# Side-chain changes in a minibinder against a WhiB family regulator

The target was a WhiB family transcriptional regulator from Actinomycetes.

Target sequence: MPRTVAMPPMDRPGTDELVVRYRLITRRALLEAAEAVAQCAGRDPELFAMQASPMGDQPNRAERRALAVCAGCPVQPLCLVQDMRENGTAFEVRGVRAGLRQVERRALHLELTRQGLR

Starting binder sequence: PSEELKKLKPILAYLILAELELSVIEYYNGGKDKKITRYAKRAKRNVEKAQKIVKEMRKEVEQ

The two are predicted to dock like this:
Amino acid sequence: MPRTVAMPPMDRPGTDELVVRYRLITRRALLEAAEAVAQCAGRDPELFAMQASPMGDQPNRAERRALAVCAGCPVQPLCLVQDMRENGTAFEVRGVRAGLRQVERRALHLELTRQGLR
Amino acid sequence: PSEELKKLKPILAYLILAELELSVIEYYNGGKDKKITRYAKRAKRNVEKAQKIVKEMRKEVEQ
Repeated sequence: MPRTVAMPPMDRPGTDELVVRYRLITRRALLEAAEAVAQCAGRDPELFAMQASPMGDQPNRAERRALAVCAGCPVQPLCLVQDMRENGTAFEVRGVRAGLRQVERRALHLELTRQGLR
Repeated sequence: PSEELKKLKPILAYLILAELELSVIEYYNGGKDKKITRYAKRAKRNVEKAQKIVKEMRKEVEQ
């Protein structure tokens, strides 16, 4: 699709908004709800484990498929907190999780580390 | 897990998500609009009360 709007703009939070959400969740000792059903759980993990993630802001087809599954998940904010805590460095972050592409998840991980929040 | 527990977990998750969004609303309002602050606090209190009820129901089911 040249030029035209290839996708409608999605209402996606930027890194700063994600940091705010992370801080607010962490401050609330969250938690039995982290046991809540993630809508992406039980899906084929290969769907989310793409080999390449373009550095631009346009997702590839594999990313779009995985993001579509995450779009229906009500617990994305909780999933993201767990994702950031499970990965020790941004380089360990791979694939799509919590409604975010690898590049977005790595950017958030770096910013949380910069702010001393992880 | 029982069928009741399978229903209670998503309810609690949605209540926690609602509480989070209300906290985000308070954060971006920053105290500027007193009506927004007041209604956000009221909603959070009601959500917290609902969370408590669901947690008690979960405890009864797990016994």

All structures and binding outcomes described here were computed, and none was measured experimentally.

## The first helix, from Pro74 to Val20 of the target

Trial 1 combined P10M and L12F in the binder's first helix, where Pro10 had no stable target contact and Leu12 grazed the target's Glu32. The pair was predicted to be helpful and became the baseline, the best design so far. Met10 and Ala13 now lay against the target's Pro74 and Phe12 against its Glu32, while the binder's Arg58 switched its salt bridge from Glu32 to Glu35. Added packing or removal of a helix-straining proline could explain the gain, but neither mutation was tested alone.

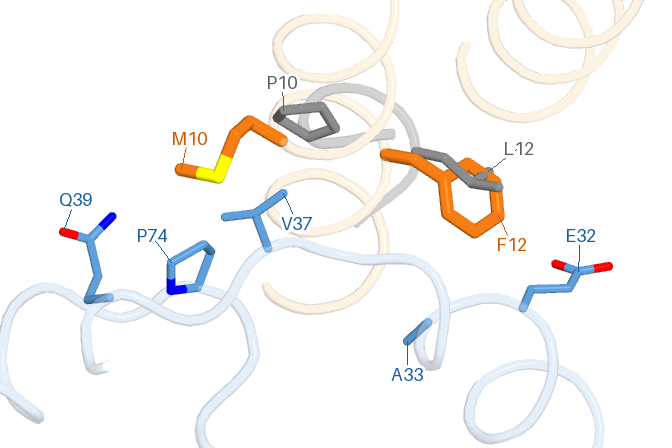
P10M and L12F near the target's Glu32 and Pro74, with old side chains gray, new ones orange and target residues blue. These views use one predicted model apiece and draw its polar contacts as dashes; the text counts only contacts that most of the models share.

Trial 2 introduced L17F, V24M and Y27D. Leu17 had rested on the target's Pro74 and Pro77, Val24 had brushed its Arg21 and Leu24, and Tyr27 had covered its Val20. The variant ranked far lower and was discarded. No reliable complex emerged, so the cause was uncertain, though aspartate seemed a poor cover for a nonpolar valine.

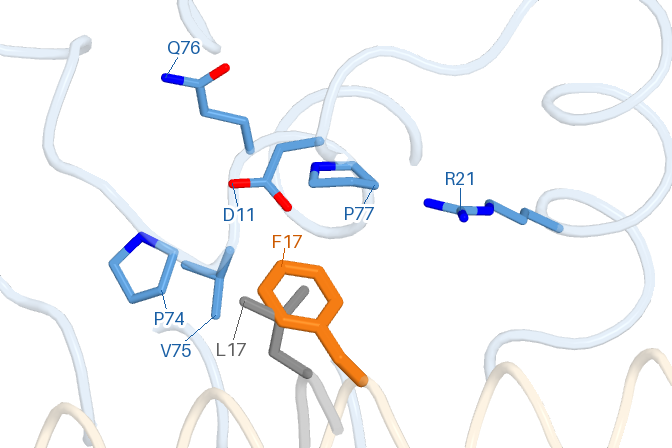
L17F beside the target's Arg21, Pro74, Val75 and Pro77.

In trial 3, L20V shortened a leucine that met the target's Leu24, Ile25 and Pro77. Predicted affinity fell, and the leucine stayed. Valine reached Arg21 and Ile25 of the target instead. The binder gained hydrogen bonds from Tyr27 and Tyr28, but its Lys9 and Ile16 lost contacts. Valine probably filled this patch less well, and it also favors helices less than leucine does.

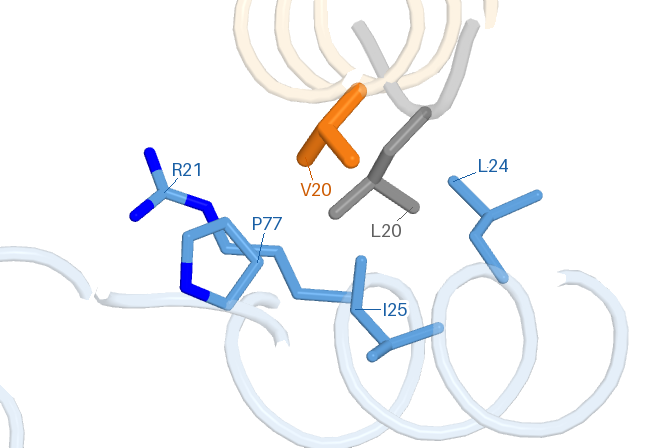
L20V with the target's Arg21, Leu24, Ile25 and Pro77.

## Around the target's Glu35

Trial 4 tested R58H in the second helix, where Arg58 formed a salt bridge with the target's Glu35. The mutation was predicted to be harmless but offered no gain and was not kept. Histidine only skimmed Glu35, suggesting that the bridge contributed little.

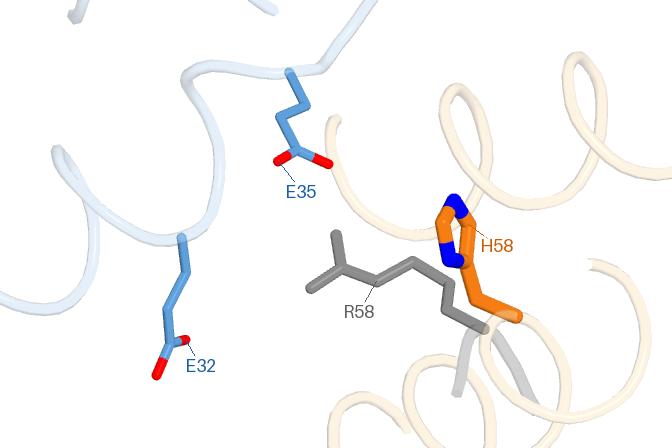
R58H near the target's Glu32 and Glu35.

Trial 5 paired K9E with Y28V. Lys9 had leaned on the target's Glu35, and Tyr28 had lightly touched its Glu17 and Val20. This design was predicted to bind far worse and was dropped. Its placement on the target was unreliable; repulsion between the new glutamate and Glu35 was one possible cause.

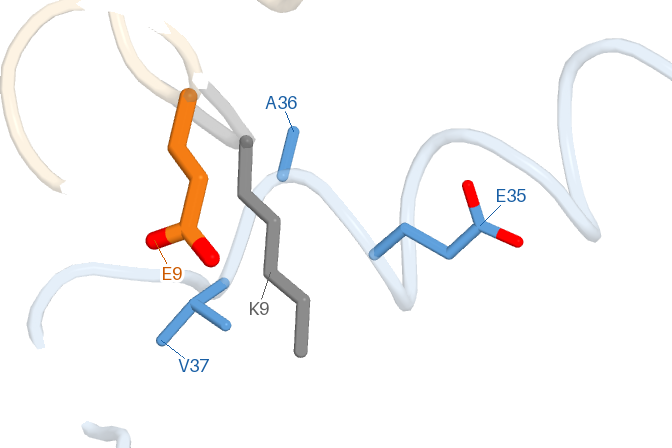
K9E beside the target's Glu35, Ala36 and Val37.

## The Pro74 loop and the Ile25 patch

Trial 6 made the single mutation Y14M, at a tyrosine lying against the target's Pro74. Predicted affinity rose sharply, and the variant became the baseline. Met14 kept that contact. The binder's Met10 gained the target's Val75, Ile16 reached Leu78 and Lys9 formed a salt bridge with Glu35, although Ala13 left Pro74 and Leu20 left Pro77. A slimmer, flexible side chain may have let the helix settle better against the loop.

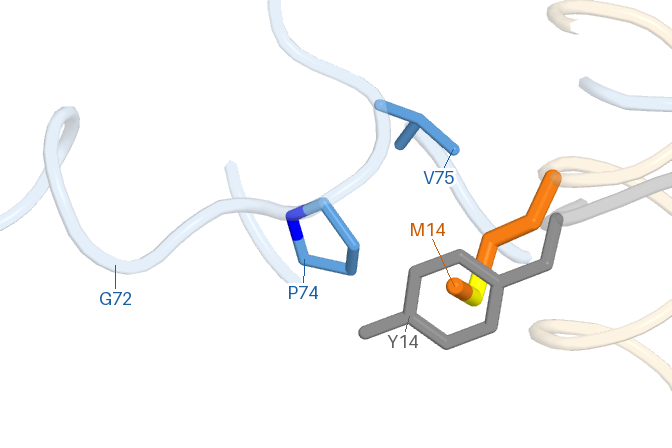
Y14M beside the target's Gly72, Pro74 and Val75.

Trial 7 applied L20V to this baseline, in which Leu20 contacted the target's Arg21, Leu24 and Ile25. It ranked lower and was rejected. Valine retained only Ile25, and the binder's Ile16 lost the target's Leu78, again suggesting that leucine's reach mattered.

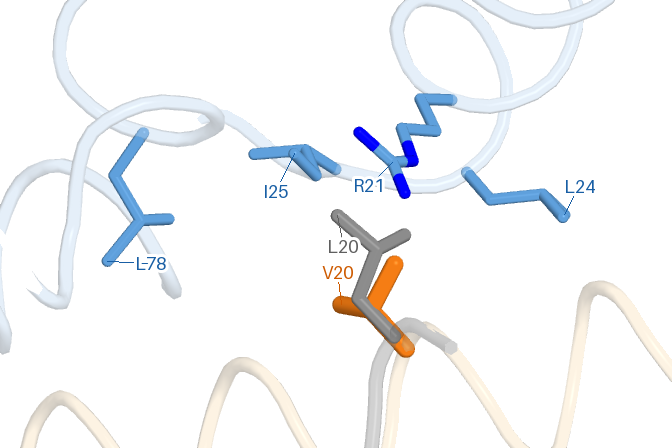
L20V with the target's Arg21, Leu24, Ile25 and Leu78.

In trial 8, M10F replaced a methionine nestled against the target's Ala36, Pro74 and Val75. The change was computed to be unfavorable, so methionine remained. Phenylalanine kept Pro74 but exchanged the other partners for Gln39, perhaps because a rigid ring fitted the space poorly.

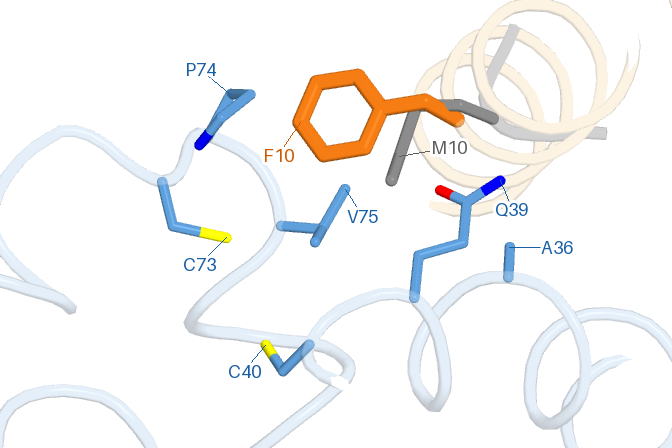
M10F among the target's Ala36, Gln39, Pro74 and Val75.

Trial 9 combined L17P, E21D and Y27F. Leu17 had sat on the target's Pro77 and Leu78, Glu21 had formed a salt bridge with its Arg21, and Tyr27 had covered its Val20 and Leu24. The set was predicted to be very harmful and was discarded. Asp21 preserved the bridge and Phe27 kept Val20, but Pro17 merely grazed the target's Pro74, and the binder's Lys9, Met10 and Ile16 lost contacts. A proline in mid-helix was the likeliest cause, though it was not isolated.

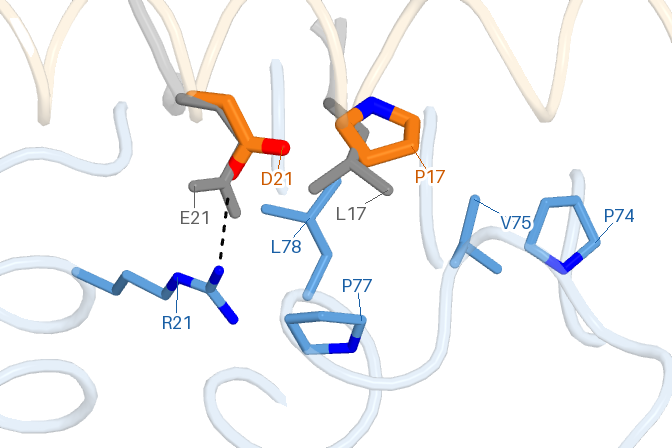
L17P and E21D near the target's Arg21, Pro77 and Leu78.

Trial 10 joined L20V to S23D. Leu20 had spanned the target's Arg21, Leu24 and Ile25, while Ser23 had just reached Leu24. Predicted affinity fell steeply, and neither was kept. Valine again held only Ile25, and Asp23 remained marginal. The loss exceeded that of L20V alone, so a charge beside the nonpolar patch probably added a penalty.

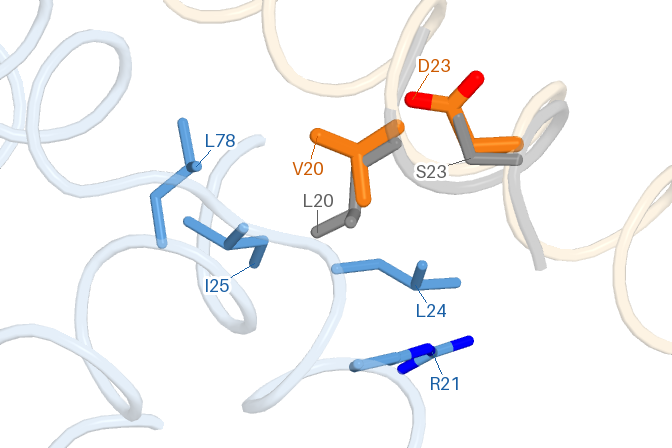
L20V and S23D near the target's Arg21, Leu24 and Ile25.

## The flanks and center of the contact face

Trial 11 tested Q51K at a second-helix glutamine with no lasting target contact. It ranked about level with the baseline and was not adopted. Lys51 only brushed the target's Glu32, and a new backbone hydrogen bond between the binder's Lys6 and the target's Gln39 brought no evident benefit.

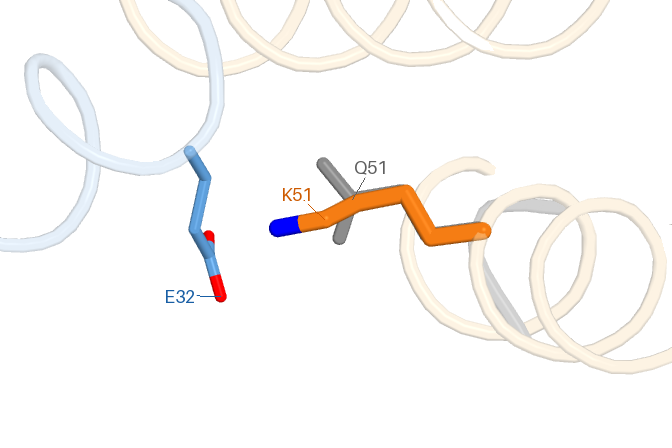
Q51K near the target's Glu32.

Trial 12 brought together K6R, L17F and N29D. Lys6 had grazed the target's Gln39, Leu17 had rested on its Pro77 and Leu78, and Asn29 had no stable partner. The variant was predicted to bind better and became the baseline. Phe17 added the target's Arg21 and Val75 to leucine's contacts, and Lys9 gained Ala36. Arg6 lay against the target's Arg43 despite their like charges, while Asp29 stayed unengaged. The ring's broader packing was a plausible but unproven source of the gain. Its presence here suggested that the loss in trial 2 came from the accompanying mutations or the earlier background.

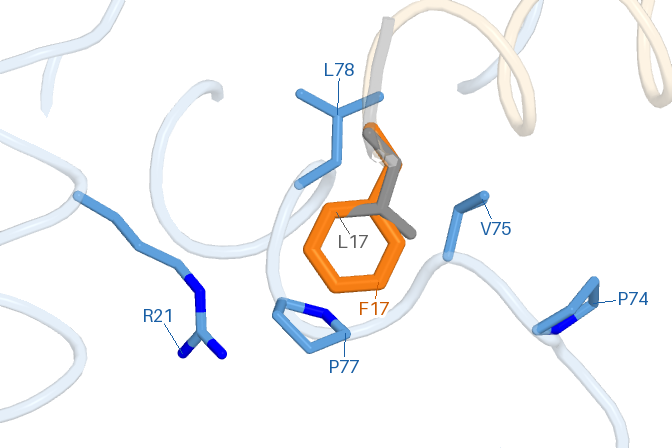
L17F among the target's Arg21, Val75, Pro77 and Leu78.

Trial 13 paired K9W with I16N. Lys9 had bridged to the target's Glu35 and touched its Ala36 and Gln39, while Ile16 had contacted its Ala29 and Leu78. The pair was computed to be highly unfavorable and was dropped. The binder shifted, with Trp9 on the target's Glu32 and Ala33 and Asn16 hydrogen-bonded to the Glu32 backbone. Its Ala13 and Met14 both left the target's Val75. Losing a positive charge and a nonpolar anchor together probably unseated the helix.

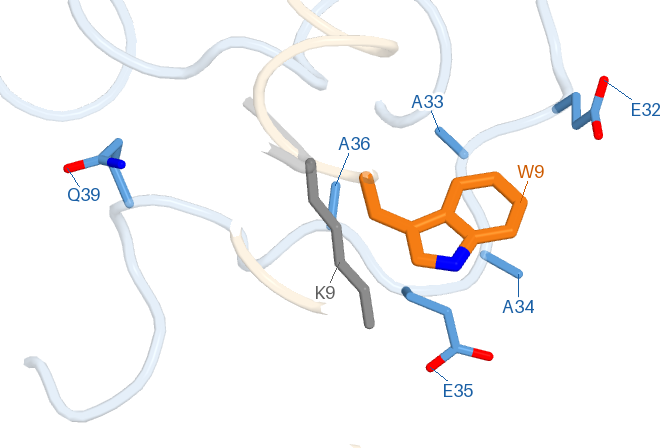
K9W near the target's Glu32, Ala33, Glu35 and Ala36.

Trial 14 introduced F12R, L20E and Y27K. Phe12 had lain on the target's Glu32, Leu20 on its Arg21, Leu24 and Ile25, and Tyr27 on its Val20 and Leu24. The design ranked far lower and was set aside. No dependable binding mode was found, possibly because charged groups are costly to bury against nonpolar surfaces.

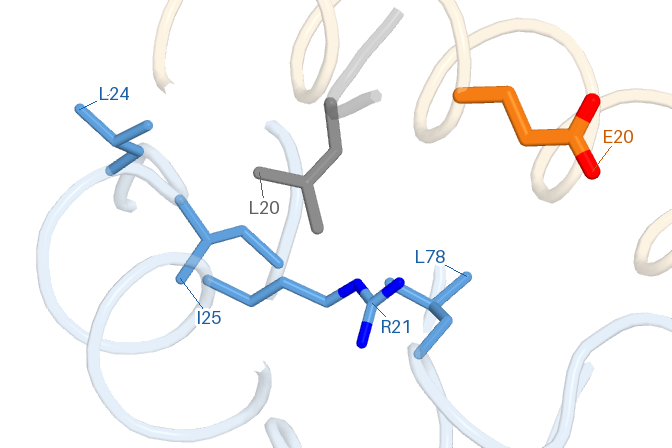
L20E laid onto the baseline's pose, beside the target's Arg21, Leu24 and Ile25.

In trial 15, F12Y and L20Y placed tyrosines at the binder's contacts with the target's Glu32 and Ile25 patch, respectively. Predicted affinity fell greatly, leaving the baseline unchanged. The complex could not be modelled with confidence. Tyrosine may have been too bulky for position 20, though F12Y could also have contributed.

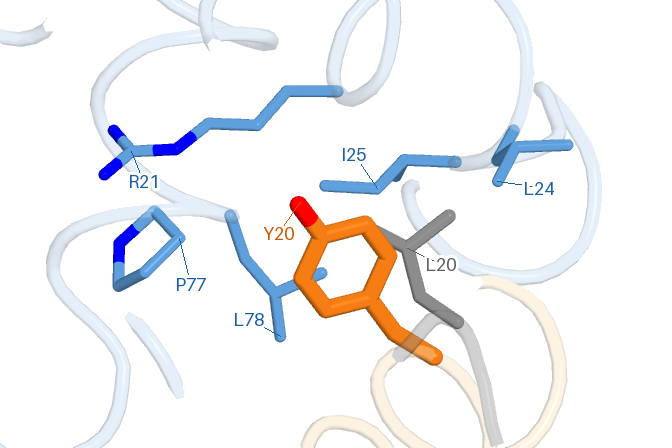
L20Y with the target's Arg21, Leu24, Ile25 and Pro77.

Trial 16 combined L5H, V24L and Q51E. Leu5 had no consistent contact, Val24 had pressed on the target's Val20 and Leu24, and Gln51 had skimmed its Arg28. The variant was predicted to bind much worse and was discarded. Without a trustworthy complex, the contacts offered no explanation, although crowding at position 24 was conceivable.

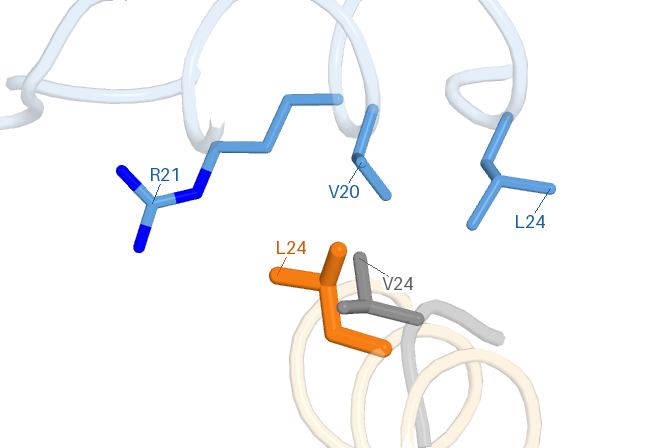
V24L beside the target's Val20, Arg21 and Leu24.

## From the target's Gln39 to Leu78

Trial 17 tested K9R and M10Q. Lys9 had engaged the target's Glu35, Ala36 and Gln39, and Met10 its Pro74 and Val75. The pair was predicted to be harmless, but without improvement it was not kept. Arg9 retained only Gln39, and Gln10 scarcely reached Pro74. Neither the salt bridge nor methionine's packing therefore seemed essential when long, flexible side chains remained.

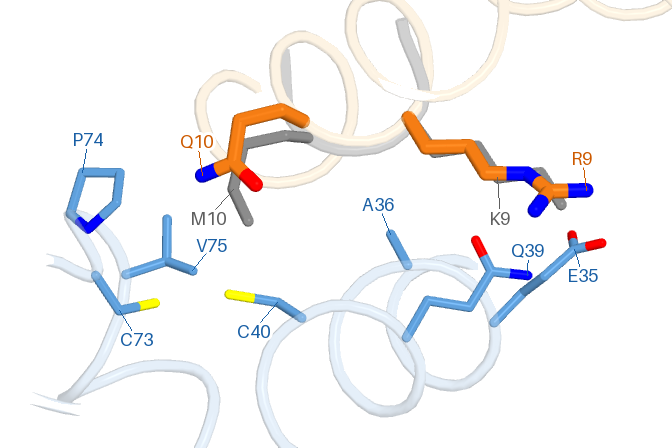
K9R and M10Q near the target's Glu35, Gln39, Pro74 and Val75.

Trial 18 paired K9V with E21V, replacing residues that formed salt bridges with the target's Glu35 and Arg21, respectively. It ranked far lower and was rejected. No credible pose resulted. Lost charge complementarity or valine's weak helix preference could have been responsible.

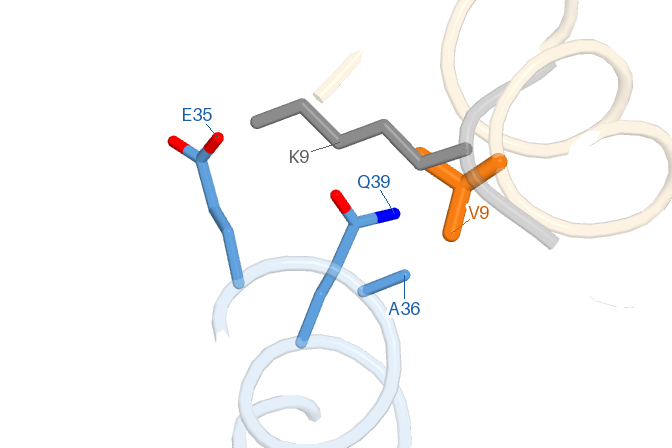
K9V laid onto the baseline's pose, near the target's Glu35, Ala36 and Gln39.

In trial 19, F17Y added a hydroxyl to the ring lying among the target's Arg21, Val75, Pro77 and Leu78. This was predicted to be very harmful, and phenylalanine stayed. Tyrosine contacted the target's Pro74, Gln76 and Pro77 and hydrogen-bonded to Gln76, while the binder's Arg6, Met14 and Val24 lost contacts. The hydroxyl probably drew the ring out of its largely nonpolar site.

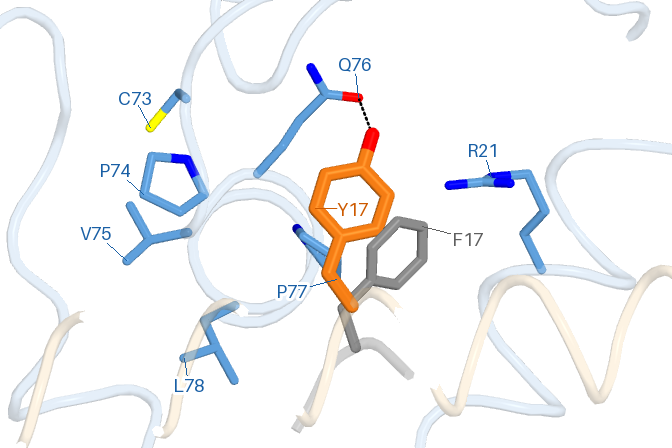
F17Y among the target's Arg21, Pro74, Gln76, Pro77 and Leu78.

## The interface as a whole

The best design came from trial 12 and carried K6R, P10M, L12F, Y14M, L17F and N29D. Its interface was modelled confidently, and it was predicted to bind far better than the starting design.

Final binder sequence: PSEELRKLKMIFAMLIFAELELSVIEYYDGGKDKKITRYAKRAKRNVEKAQKIVKEMRKEVEQ

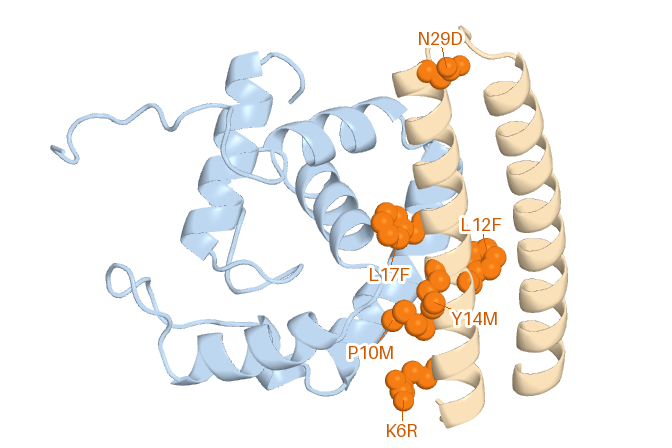
The final complex, with the target pale blue, the binder pale orange and side chains that differ from the start as orange spheres.

The predictions favored a helix with a closely fitted nonpolar face. Single mutations gave the clearest guidance: methionine over tyrosine at binder position 14 against the target's Pro74 and Val75, phenylalanine over tyrosine at 17 against Pro77 and Leu78, leucine over valine at 20 against Leu24 and Ile25, and flexible methionine over phenylalanine at 10.

Combined mutations more tentatively supported keeping the binder's Phe12, Ile16, Val24 and Tyr27, a long positive side chain at 9 and an acidic one at 21 opposite the target's Arg21. The second-helix positions tested singly, 51 and 58, mattered little. The predictions argued against proline within the contact helix, charged or hydroxyl-bearing groups at its nonpolar center, and shortening or greatly enlarging Leu20.